# A Thioesterase and an Antibody: Questions at the Interface

Target, a thioesterase from an Actinomycetes bacterium (possibly one domain of it): MLGTPRVVALVEEASVAAIAGRLAPHVTSVGMRVQLDHLIPVPVGVTVRAEATLERVEGRRLSFTVSVNNDRGLVAAGKLTRVLVNRERFLEKAQ

Starting antibody Fv, heavy-chain and light-chain variable domains: VH: EVQLVESGGGLIQPGGSLRLSCAASGLTFSIYVMSWVRQAPGKGLEWVSVIGSDGSTDYADSVKGRFTISRDNSKNTLYLQMNSLRAEDTAVYYCARFIPDDPSWGQGTLVTVSS VL: DIQMTQSPSSLSASVGDRVTITCQASQDVDDYLNWYQQKPGKAPKLLIYDTSSLHTGVPSRFSGSGSGTDFTFTISSLQPEDIATYYCQQDENLRYTFGQGTRLEIK

Predicted starting complex, target first:
């Protein structure tokens, strides 16, 4: 069955894609919080699609609604928060 | 192109009321936190108030209880209702949106509180 | 409120001089410190965001450094067009407090 870590990775990728090209040169976003409801189990190898919609921008805090679907409907849904940080300084700290 | 255009400034007597407006364009207004910042003549910048996309508000102590920030997302407009005005409220009032590397400021509207 | 204290409140320097302005926050603001330039009758213009990142189009003679509570803004070689008042601003929270400003004049 498709596990929570993989579903989280998909919604994180969707949130990054939703703001792609909209960030200043030295700004990146990092995941801060994910709240997901897994509505139906999905076998490993089944294709799913994640979507993220930017709902609020509160200074550096970006709030999204997220969903994961397959050809039969909604698989998971929830909320995701990203934070805008300086890319170079974040990479230094992440060592 | 984000544009913020303030209006509604003018001359008012102490104790009076005035409502400022800020027309916003070039952005999805409803998702952003919006702010008012003021600058008394010859003085520095002072943060006044903020309103979140959810309608939550906060105020500088100097204006709390007298000023009310609000927004109308259907009109892309931010408001500042100023009551019980005092001489020290004399300033240019700026509408602003603050995000990293992309702040937006209006040109400001002058409020003069004088007898 | 996070108070932002700038020093000096005014200074005068010659073209070509190195100019340094400091900003101290009353509590830790991480790297969330911006520098603005304001000329008379104009809205403030962002120069530096997140302590040290230049806003697009800002000349490289402007720089910033620091972290936490202590921050420095530098003009490496002062130019005549740099006459302005400079402000630091914290954006660690949504109460976007500013320093009191530093008025810069050319001798």
């Amino acid at each position: 069955m498709l596990g929570t870590p993989r579903v989280v990775a998909l919604v994180e990728e969707a949130s990054v894609a939703a703001i792609a090209g909209r960030l200043a040169p030295h700004v990146t976003s990092v995941g801060m919080r994910v709240q997901l409801d897994h509505l139906i189990p999905v076998p490993v190898g089944v294709t799913v699609r994640a979507e993220a919609t930017l709902e609020r921008v509160e200074g550096r805090r970006l709030s999204f609604t997220v969903s994961v679907n397959n050809d039969r409907g909604l698989v998971a849904a929830g909320k995701l928060t990203r934070v805008l940080v300086n890319r170079e300084r974040f990479l230094e700290k992440a060592q | 192109e984000v544009q913020l255009v303030e209006s509604g400034g003018g001359l008012i007597q102490p104790g009076g009321s005035l409502r400022l407006s800020c027309a916003a364009s070039g952005l999805t207004f409803s998702i952003y936190v919006m702010s008012w910042v003021r600058q008394a003549p010859g003085k520095g910048l002072e943060w006044v108030s903020v309103i979140g996309s959810d309608g939550s508000t906060d105020y500088a102590d100097s204006v709390k209880g007298r000023f009310t920030i609000s927004r109308d997302n259907s009109k892309n407009t931010l408001y500042l209702q100023m009551n019980s005005l005092r001489a020290e409220d004399t300033a240019v009032y700026y509408c602003a949106r603050f995000i990293p590397d992309d702040p937006s400021w209006g040109q400001g509207t002058l409020v003069t509180v004088s007898s | 409120d996070i108070q932002m204290t700038q020093s000096p409140s005014s200074l005068s320097a010659s073209v070509g001089d190195r100019v340094t302005i400091t900003c101290q926050a009353s509590q830790d603001v991480d790297d969330y410190l911006n520098w603005y330039q304001q000329k008379p009758g104009k809205a403030p213009k962002l120069l530096i965001y997140d302590t040290s990142s230049l806003h697009t189009g800002v000349p490289s003679r402007f720089s910033g450094s620091g972290s936490g509570t202590d921050f420095t803004f530098t003009i490496s070689s002062l130019q005549p067009e740099d006459i302005a008042t400079y402000y630091c601003q914290q954006d660690e929270n949504l109460r976007y407090t500013f320093g009191q400003g530093t008025r810069l004049e050319i001798k």

Structures and outcomes here are all computed: whether a change helps or hurts binding is a prediction, and no measurement has confirmed it. Residues are numbered sequentially along each chain.

The site on the target combines a strand, Leu54 to Glu58, with a helix carrying Arg89 and Lys93, and nearby loops that include Ala24, Pro25, His26 and Arg60. In the starting model, the heavy-chain lies along the strand, where its Ile31 and Val33 pair backbone to backbone with target Val57. The light-chain brings acidic residues to the basic ones: Asp30 to target Lys93, Asp31 to target Arg89, and Asp50 and Asp91 to target Arg60.

## 1. Light-chain Ser52 to Asp

Problem: Light-chain Ser52, in CDR-L2, sits at the edge of target Arg89 with only slight contact. What happens when this small polar residue becomes an acid beside a basic one?

Solution: Predicted binding is about the same, so the baseline is unchanged. Asp52 does form a salt bridge with target Arg89, and the backbone of light-chain Asp50 gains a hydrogen bond to it. Light-chain Asp31 already pairs with that arginine, so a second acid may be largely redundant.

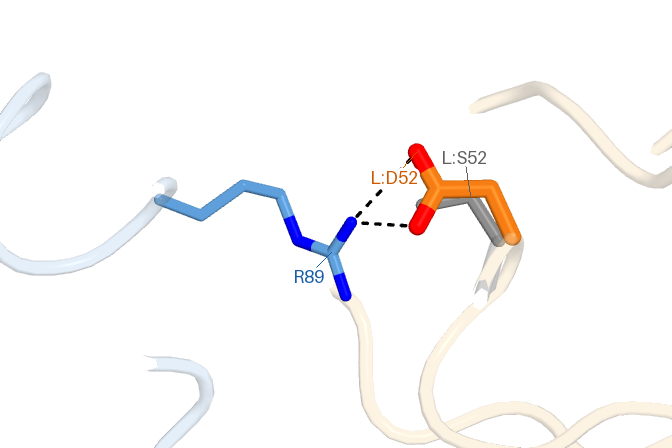
Light-chain Ser52 to Asp beside target Arg89, with the old side chain in gray, the new one in orange and the target in blue. Only one of the repeated predictions is pictured each time, with dashes for its possible hydrogen bonds; a bond that most other predictions lack is treated as absent in the text.

## 2. Heavy-chain Val33 to Ala

Problem: Heavy-chain Val33, in CDR-H1, hydrogen-bonds through its backbone to the backbone of target Val57, while its side chain rests against target Glu58. What does trimming that side chain to a methyl group do?

Solution: This design is predicted to bind more tightly and becomes the baseline. Ala33 keeps both contacts, and light-chain Tyr49 gains a hydrogen bond to target Asn86. A smaller side chain may ease the fit against the strand, though the contacts alone do not establish this.

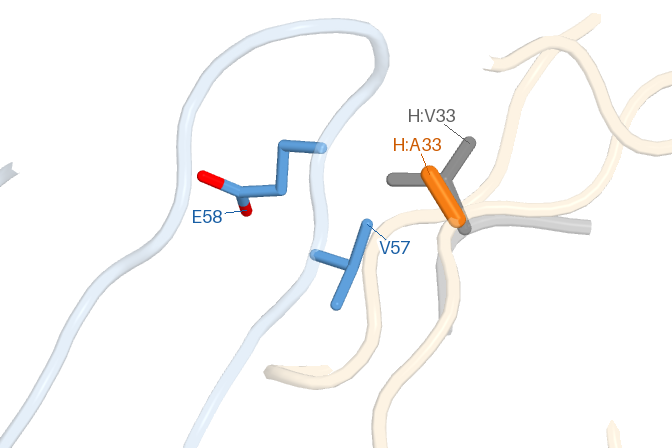
Heavy-chain Val33 to Ala, shown with target Val57 and Glu58.

## 3. Heavy-chain Asp101 to Gly

Problem: Heavy-chain Asp101, in CDR-H3, lies against target Ala24, a small nonpolar residue that offers a carboxylate no charge partner. What follows if the whole side chain is removed?

Solution: The design comes out far ahead in the prediction and is the new baseline. Gly101 has only a marginal contact with target Ala24, but its neighbor, heavy-chain Pro100, now also rests on target Val27. On the light-chain, Tyr49 trades its hydrogen bond to target Asn86 for one to the backbone of target Pro25, and Asp50 settles against Asn86. A likely reason is that a charged group was poorly placed beside a nonpolar surface.

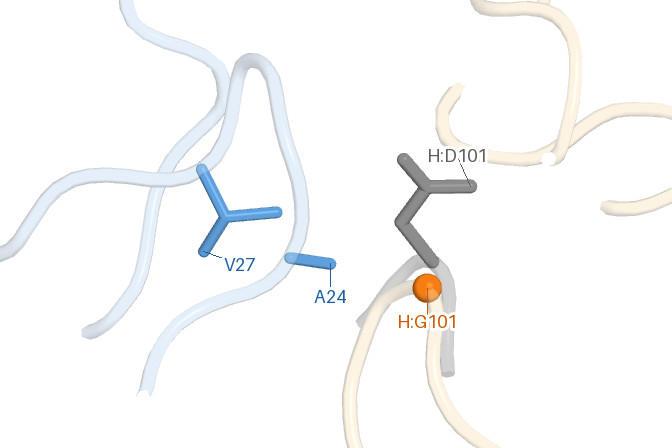
Heavy-chain Asp101 to Gly, shown with target Ala24 and Val27.

## 4. Light-chain Leu94 to Tyr

Problem: Light-chain Leu94, in CDR-L3, touches target Glu58. Would a larger, aromatic side chain with a hydroxyl suit this place?

Solution: The substitution makes a poorer predicted binder, and the baseline stands. Tyr94 still touches target Glu58, and light-chain Tyr49 picks up contact with target Ala24, but heavy-chain Ala33 loses its own contact with Glu58. The added bulk may disturb how the neighboring residues share this spot.

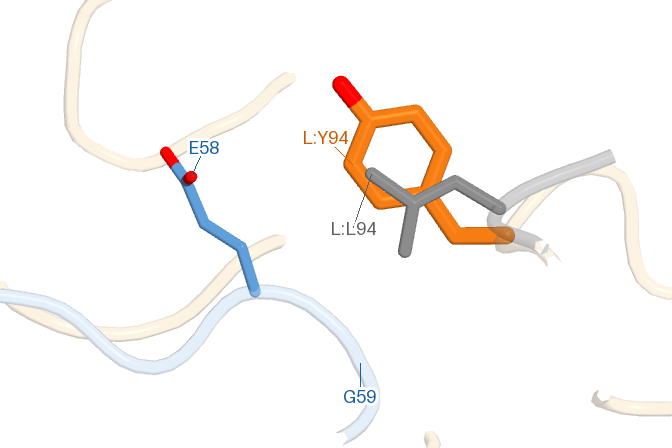
Light-chain Leu94 to Tyr, shown with target Glu58 and Gly59.

## 5. Heavy-chain Tyr32 to Leu

Problem: Heavy-chain Tyr32, in CDR-H1, lays its side chain against target Val57. Can leucine, nonpolar but not aromatic, do the same job?

Solution: In silico, this design underperforms the baseline, which is kept. Leu32 still meets target Val57, and heavy-chain Ile99 joins it there, so the list of contacts does not show a loss. The inference is that the broad aromatic ring covers the valine better than a branched aliphatic chain.

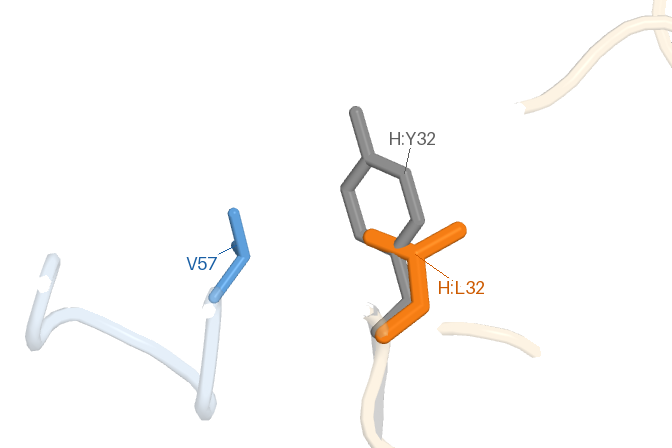
Heavy-chain Tyr32 to Leu, shown with target Val57.

## 6. Light-chain Val29 to Ile

Problem: Light-chain Val29, in CDR-L1, has no steady contact with the target. Does one more carbon here matter to binding?

Solution: The prediction sees no real difference, and the baseline carries on unchanged. Ile29 has no steady target contact either. A conservative change away from the interface would be expected to have little effect.

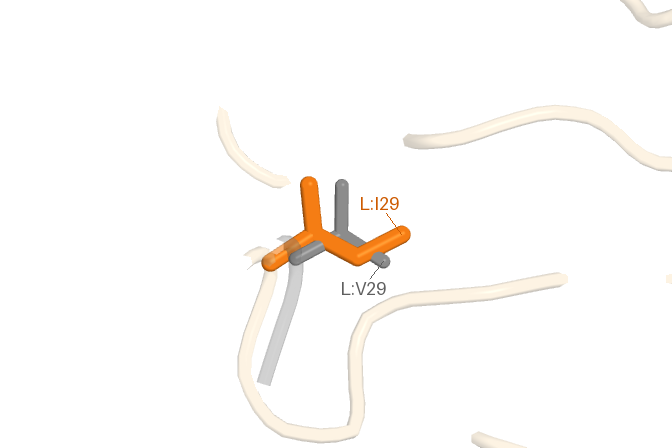
Light-chain Val29 to Ile, with no target residue close enough to be drawn.

## 7. Heavy-chain Ile31 to Leu

Problem: Heavy-chain Ile31, in CDR-H1, touches target Leu54, Glu55 and Val57, and its backbone hydrogen-bonds to that of Val57. What if the side chain keeps its size but branches differently?

Solution: The two designs are level in the prediction, so the baseline remains. Leu31 keeps the backbone hydrogen bond and the contacts with target Leu54 and Glu55, but its side chain no longer rests on Val57. The two residues are similar in size and greasiness, which probably explains the tie.

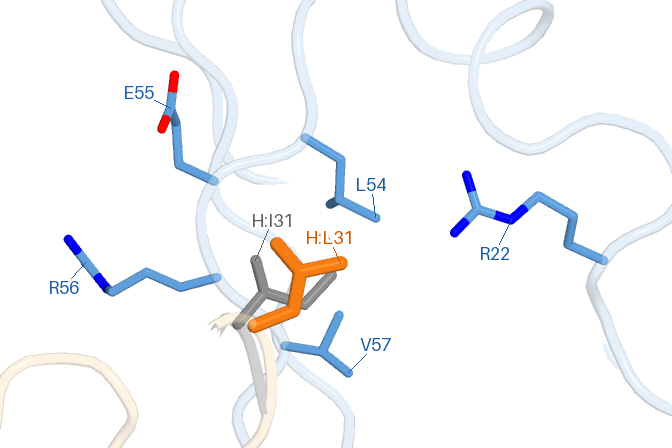
Heavy-chain Ile31 to Leu, shown with target residues that include Leu54, Glu55 and Val57.

## 8. Heavy-chain Ser53 to Gly

Problem: Heavy-chain Ser53, in CDR-H2, rests against target Arg56. Is its small side chain needed?

Solution: Predicted binding hardly moves, and the baseline holds. Gly53 only grazes target Arg56 and Glu58, while the neighboring heavy-chain Asp54 now leans on Arg56. Across the interface, light-chain Ser53 loses its contact with target His26. The serine side chain seems to contribute little, perhaps because Asp54 fills in for it.

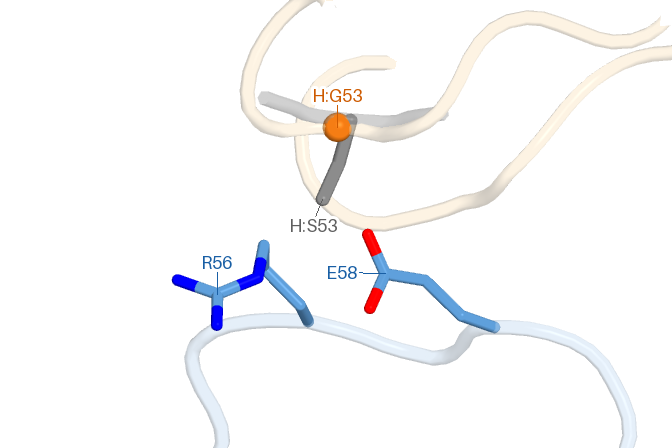
Heavy-chain Ser53 to Gly, shown with target Arg56 and Glu58.

## 9. Heavy-chain Ser53 to Ala

Problem: The same heavy-chain Ser53, still against target Arg56 in the baseline, can instead lose only its hydroxyl. Does that polar group matter?

Solution: Again the prediction finds no clear change, and the baseline is retained. Ala53 stays against target Arg56, and its backbone gains a hydrogen bond to target Glu58. The hydroxyl made no hydrogen bond to the target in the model, so losing it should cost little.

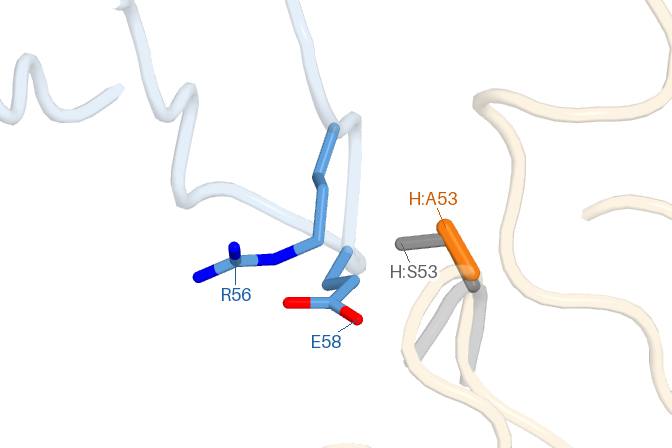
Heavy-chain Ser53 to Ala, shown with target Arg56 and Glu58.

## 10. Heavy-chain Tyr32 to Phe

Problem: Back at heavy-chain Tyr32, whose side chain covers target Val57, phenylalanine keeps the ring and drops the hydroxyl. Which part of tyrosine counts?

Solution: This design ranks on a par with the baseline, which is not replaced. Phe32 keeps the contact with target Val57. Set beside the weaker prediction for leucine, this suggests that the aromatic ring matters here and the hydroxyl adds little.

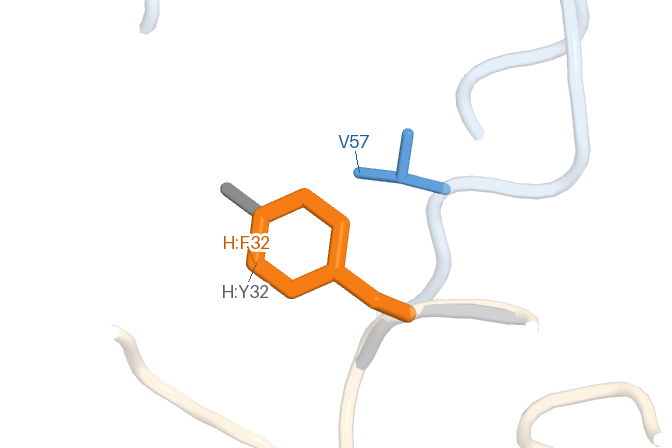
Heavy-chain Tyr32 to Phe, shown with target Val57.

## 11. Light-chain Leu94 to Met

Problem: Light-chain Leu94 touches target Glu58. How does a slimmer, more flexible nonpolar side chain fare there?

Solution: Neither design pulls ahead in the prediction, and the baseline stays. Met94 keeps target Glu58 and adds contact with target Gly59. Methionine is close to leucine in size and character, so it is probably tolerated where the bulkier tyrosine was not.

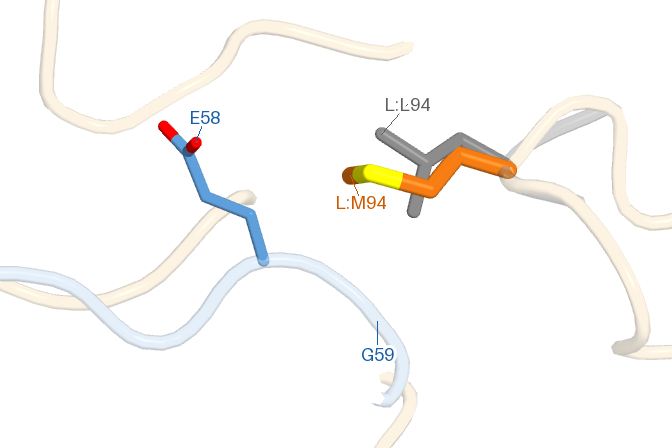
Light-chain Leu94 to Met, shown with target Glu58 and Gly59.

## 12. Light-chain Ser52 to Glu

Problem: In the current baseline, light-chain Ser52 hydrogen-bonds to target Arg89. Does a longer acid improve on that?

Solution: Predicted binding is essentially unchanged, as is the baseline. Glu52 makes a salt bridge with target Arg89 and rests against it, while light-chain Tyr49 gains contact with target Ala24. As with aspartate, the new charge may add little because light-chain Asp31 already serves this arginine.

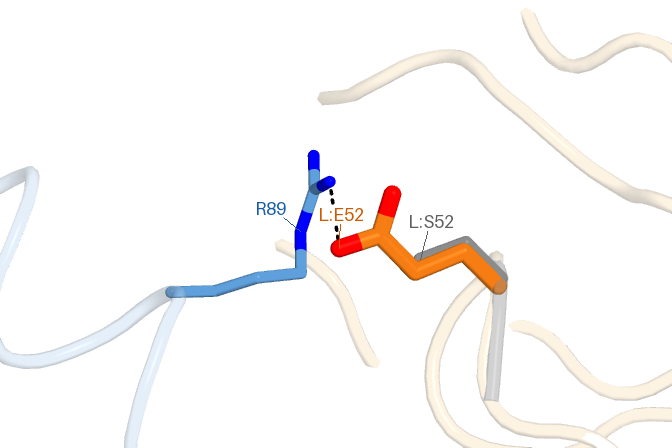
Light-chain Ser52 to Glu, shown with target Arg89.

## 13. Heavy-chain Asp54 to His

Problem: Heavy-chain Asp54, in CDR-H2, sits near target Glu58, two negative charges side by side. Does removing the acid relieve the interface?

Solution: The prediction calls it even, so the baseline keeps its aspartate. His54 hydrogen-bonds to target Arg56 and lies against it, but heavy-chain Ser53 loses its contact with the same residue. The gain and the loss may offset each other, and the original repulsion may be mild.

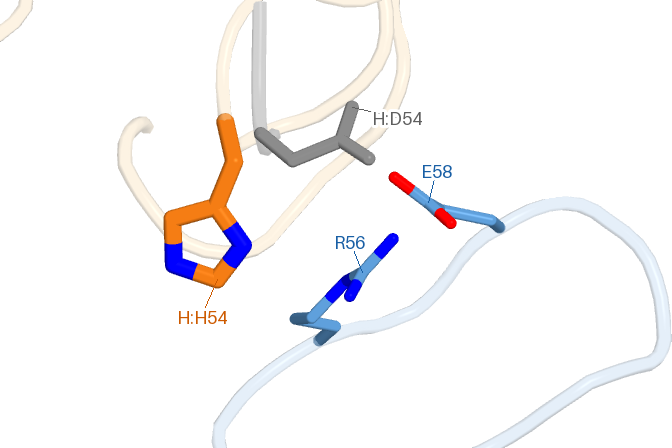
Heavy-chain Asp54 to His, shown with target Arg56 and Glu58.

## 14. Heavy-chain Pro100 to Glu

Problem: Heavy-chain Pro100, in CDR-H3, covers target Val27, Arg60 and Leu84. Could an acid do better by pairing with Arg60?

Solution: The design is predicted to bind more weakly, and the baseline is kept. Glu100 does form the salt bridge with target Arg60, plus a backbone-to-backbone hydrogen bond with target Gly59, and it still touches Leu84. Heavy-chain Ile99 reaches target Val57 and Leu84, and heavy-chain Asp102 reaches target Ala24. Lost are the contact with target Val27, that of heavy-chain Ser53 with Arg56, and on the light-chain, Tyr49's hydrogen bond to Pro25 and Asp50's contact with Asn86. A charged side chain probably suits this partly nonpolar patch less well than proline.

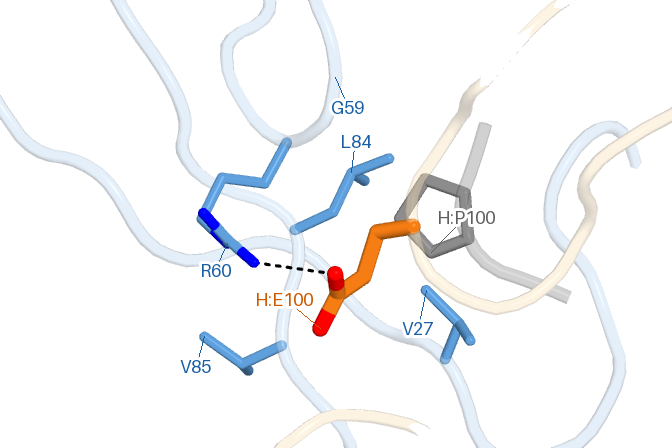
Heavy-chain Pro100 to Glu, shown with target residues that include Val27, Gly59, Arg60 and Leu84.

## 15. Heavy-chain Asp54 to Glu

Problem: Heavy-chain Asp54 still faces the like charge of target Glu58. What if the acid is kept but made longer?

Solution: No meaningful difference is predicted, and the baseline is not replaced. Glu54 remains close to target Glu58 with the same unfavorable charge. Since the charge is unchanged, a similar result is unsurprising.

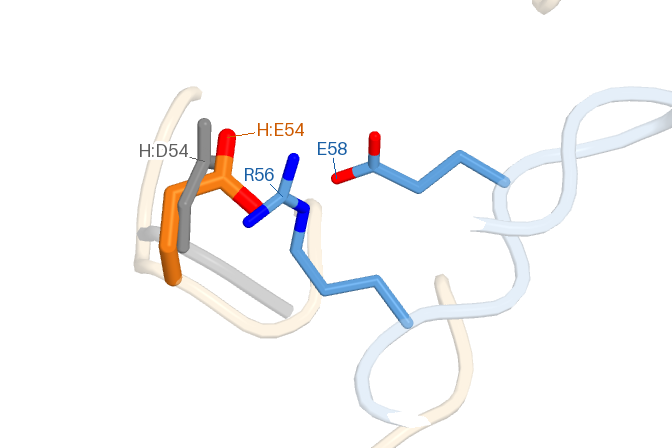
Heavy-chain Asp54 to Glu, shown with target Arg56 and Glu58.

## The best design and what the target wants

The best design is the baseline left standing, the starting antibody with heavy-chain Val33 to Ala and Asp101 to Gly. It is predicted to bind far more tightly than the start: VH: EVQLVESGGGLIQPGGSLRLSCAASGLTFSIYAMSWVRQAPGKGLEWVSVIGSDGSTDYADSVKGRFTISRDNSKNTLYLQMNSLRAEDTAVYYCARFIPGDPSWGQGTLVTVSS VL: DIQMTQSPSSLSASVGDRVTITCQASQDVDDYLNWYQQKPGKAPKLLIYDTSSLHTGVPSRFSGSGSGTDFTFTISSLQPEDIATYYCQQDENLRYTFGQGTRLEIK

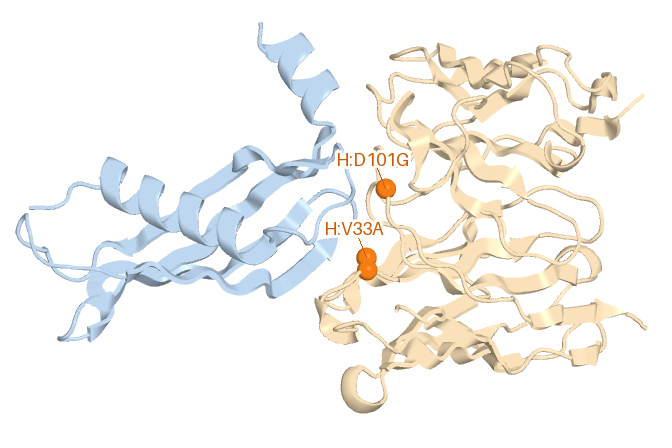
The whole final complex, with the target in pale blue, the binder in pale orange and the side chains that differ from the start as orange spheres.

Along the target strand, the predictions favor an aromatic residue at heavy-chain 32 to cover Val57, a medium-sized aliphatic one at 31, and a small one at 33, where alanine outperforms valine. In CDR-H3, they favor glycine over aspartate at 101, beside target Ala24, and proline over glutamate at 100, facing Val27, Arg60 and Leu84. At light-chain 94, a flexible or branched nonpolar side chain is preferred to a bulky aromatic one.

The basic residues Arg60, Arg89 and Lys93 call for acids, which light-chain Asp30, Asp31, Asp50 and Asp91 supply in the model, although none of these four was itself varied. Adding another acid at light-chain 52 brings no predicted gain. Heavy-chain 53 and 54 tolerate every change tried, so they look like poor places to seek large improvements. What to avoid, on this evidence, is acidic side chains in CDR-H3 against the nonpolar patch, even where a new salt bridge seems to beckon.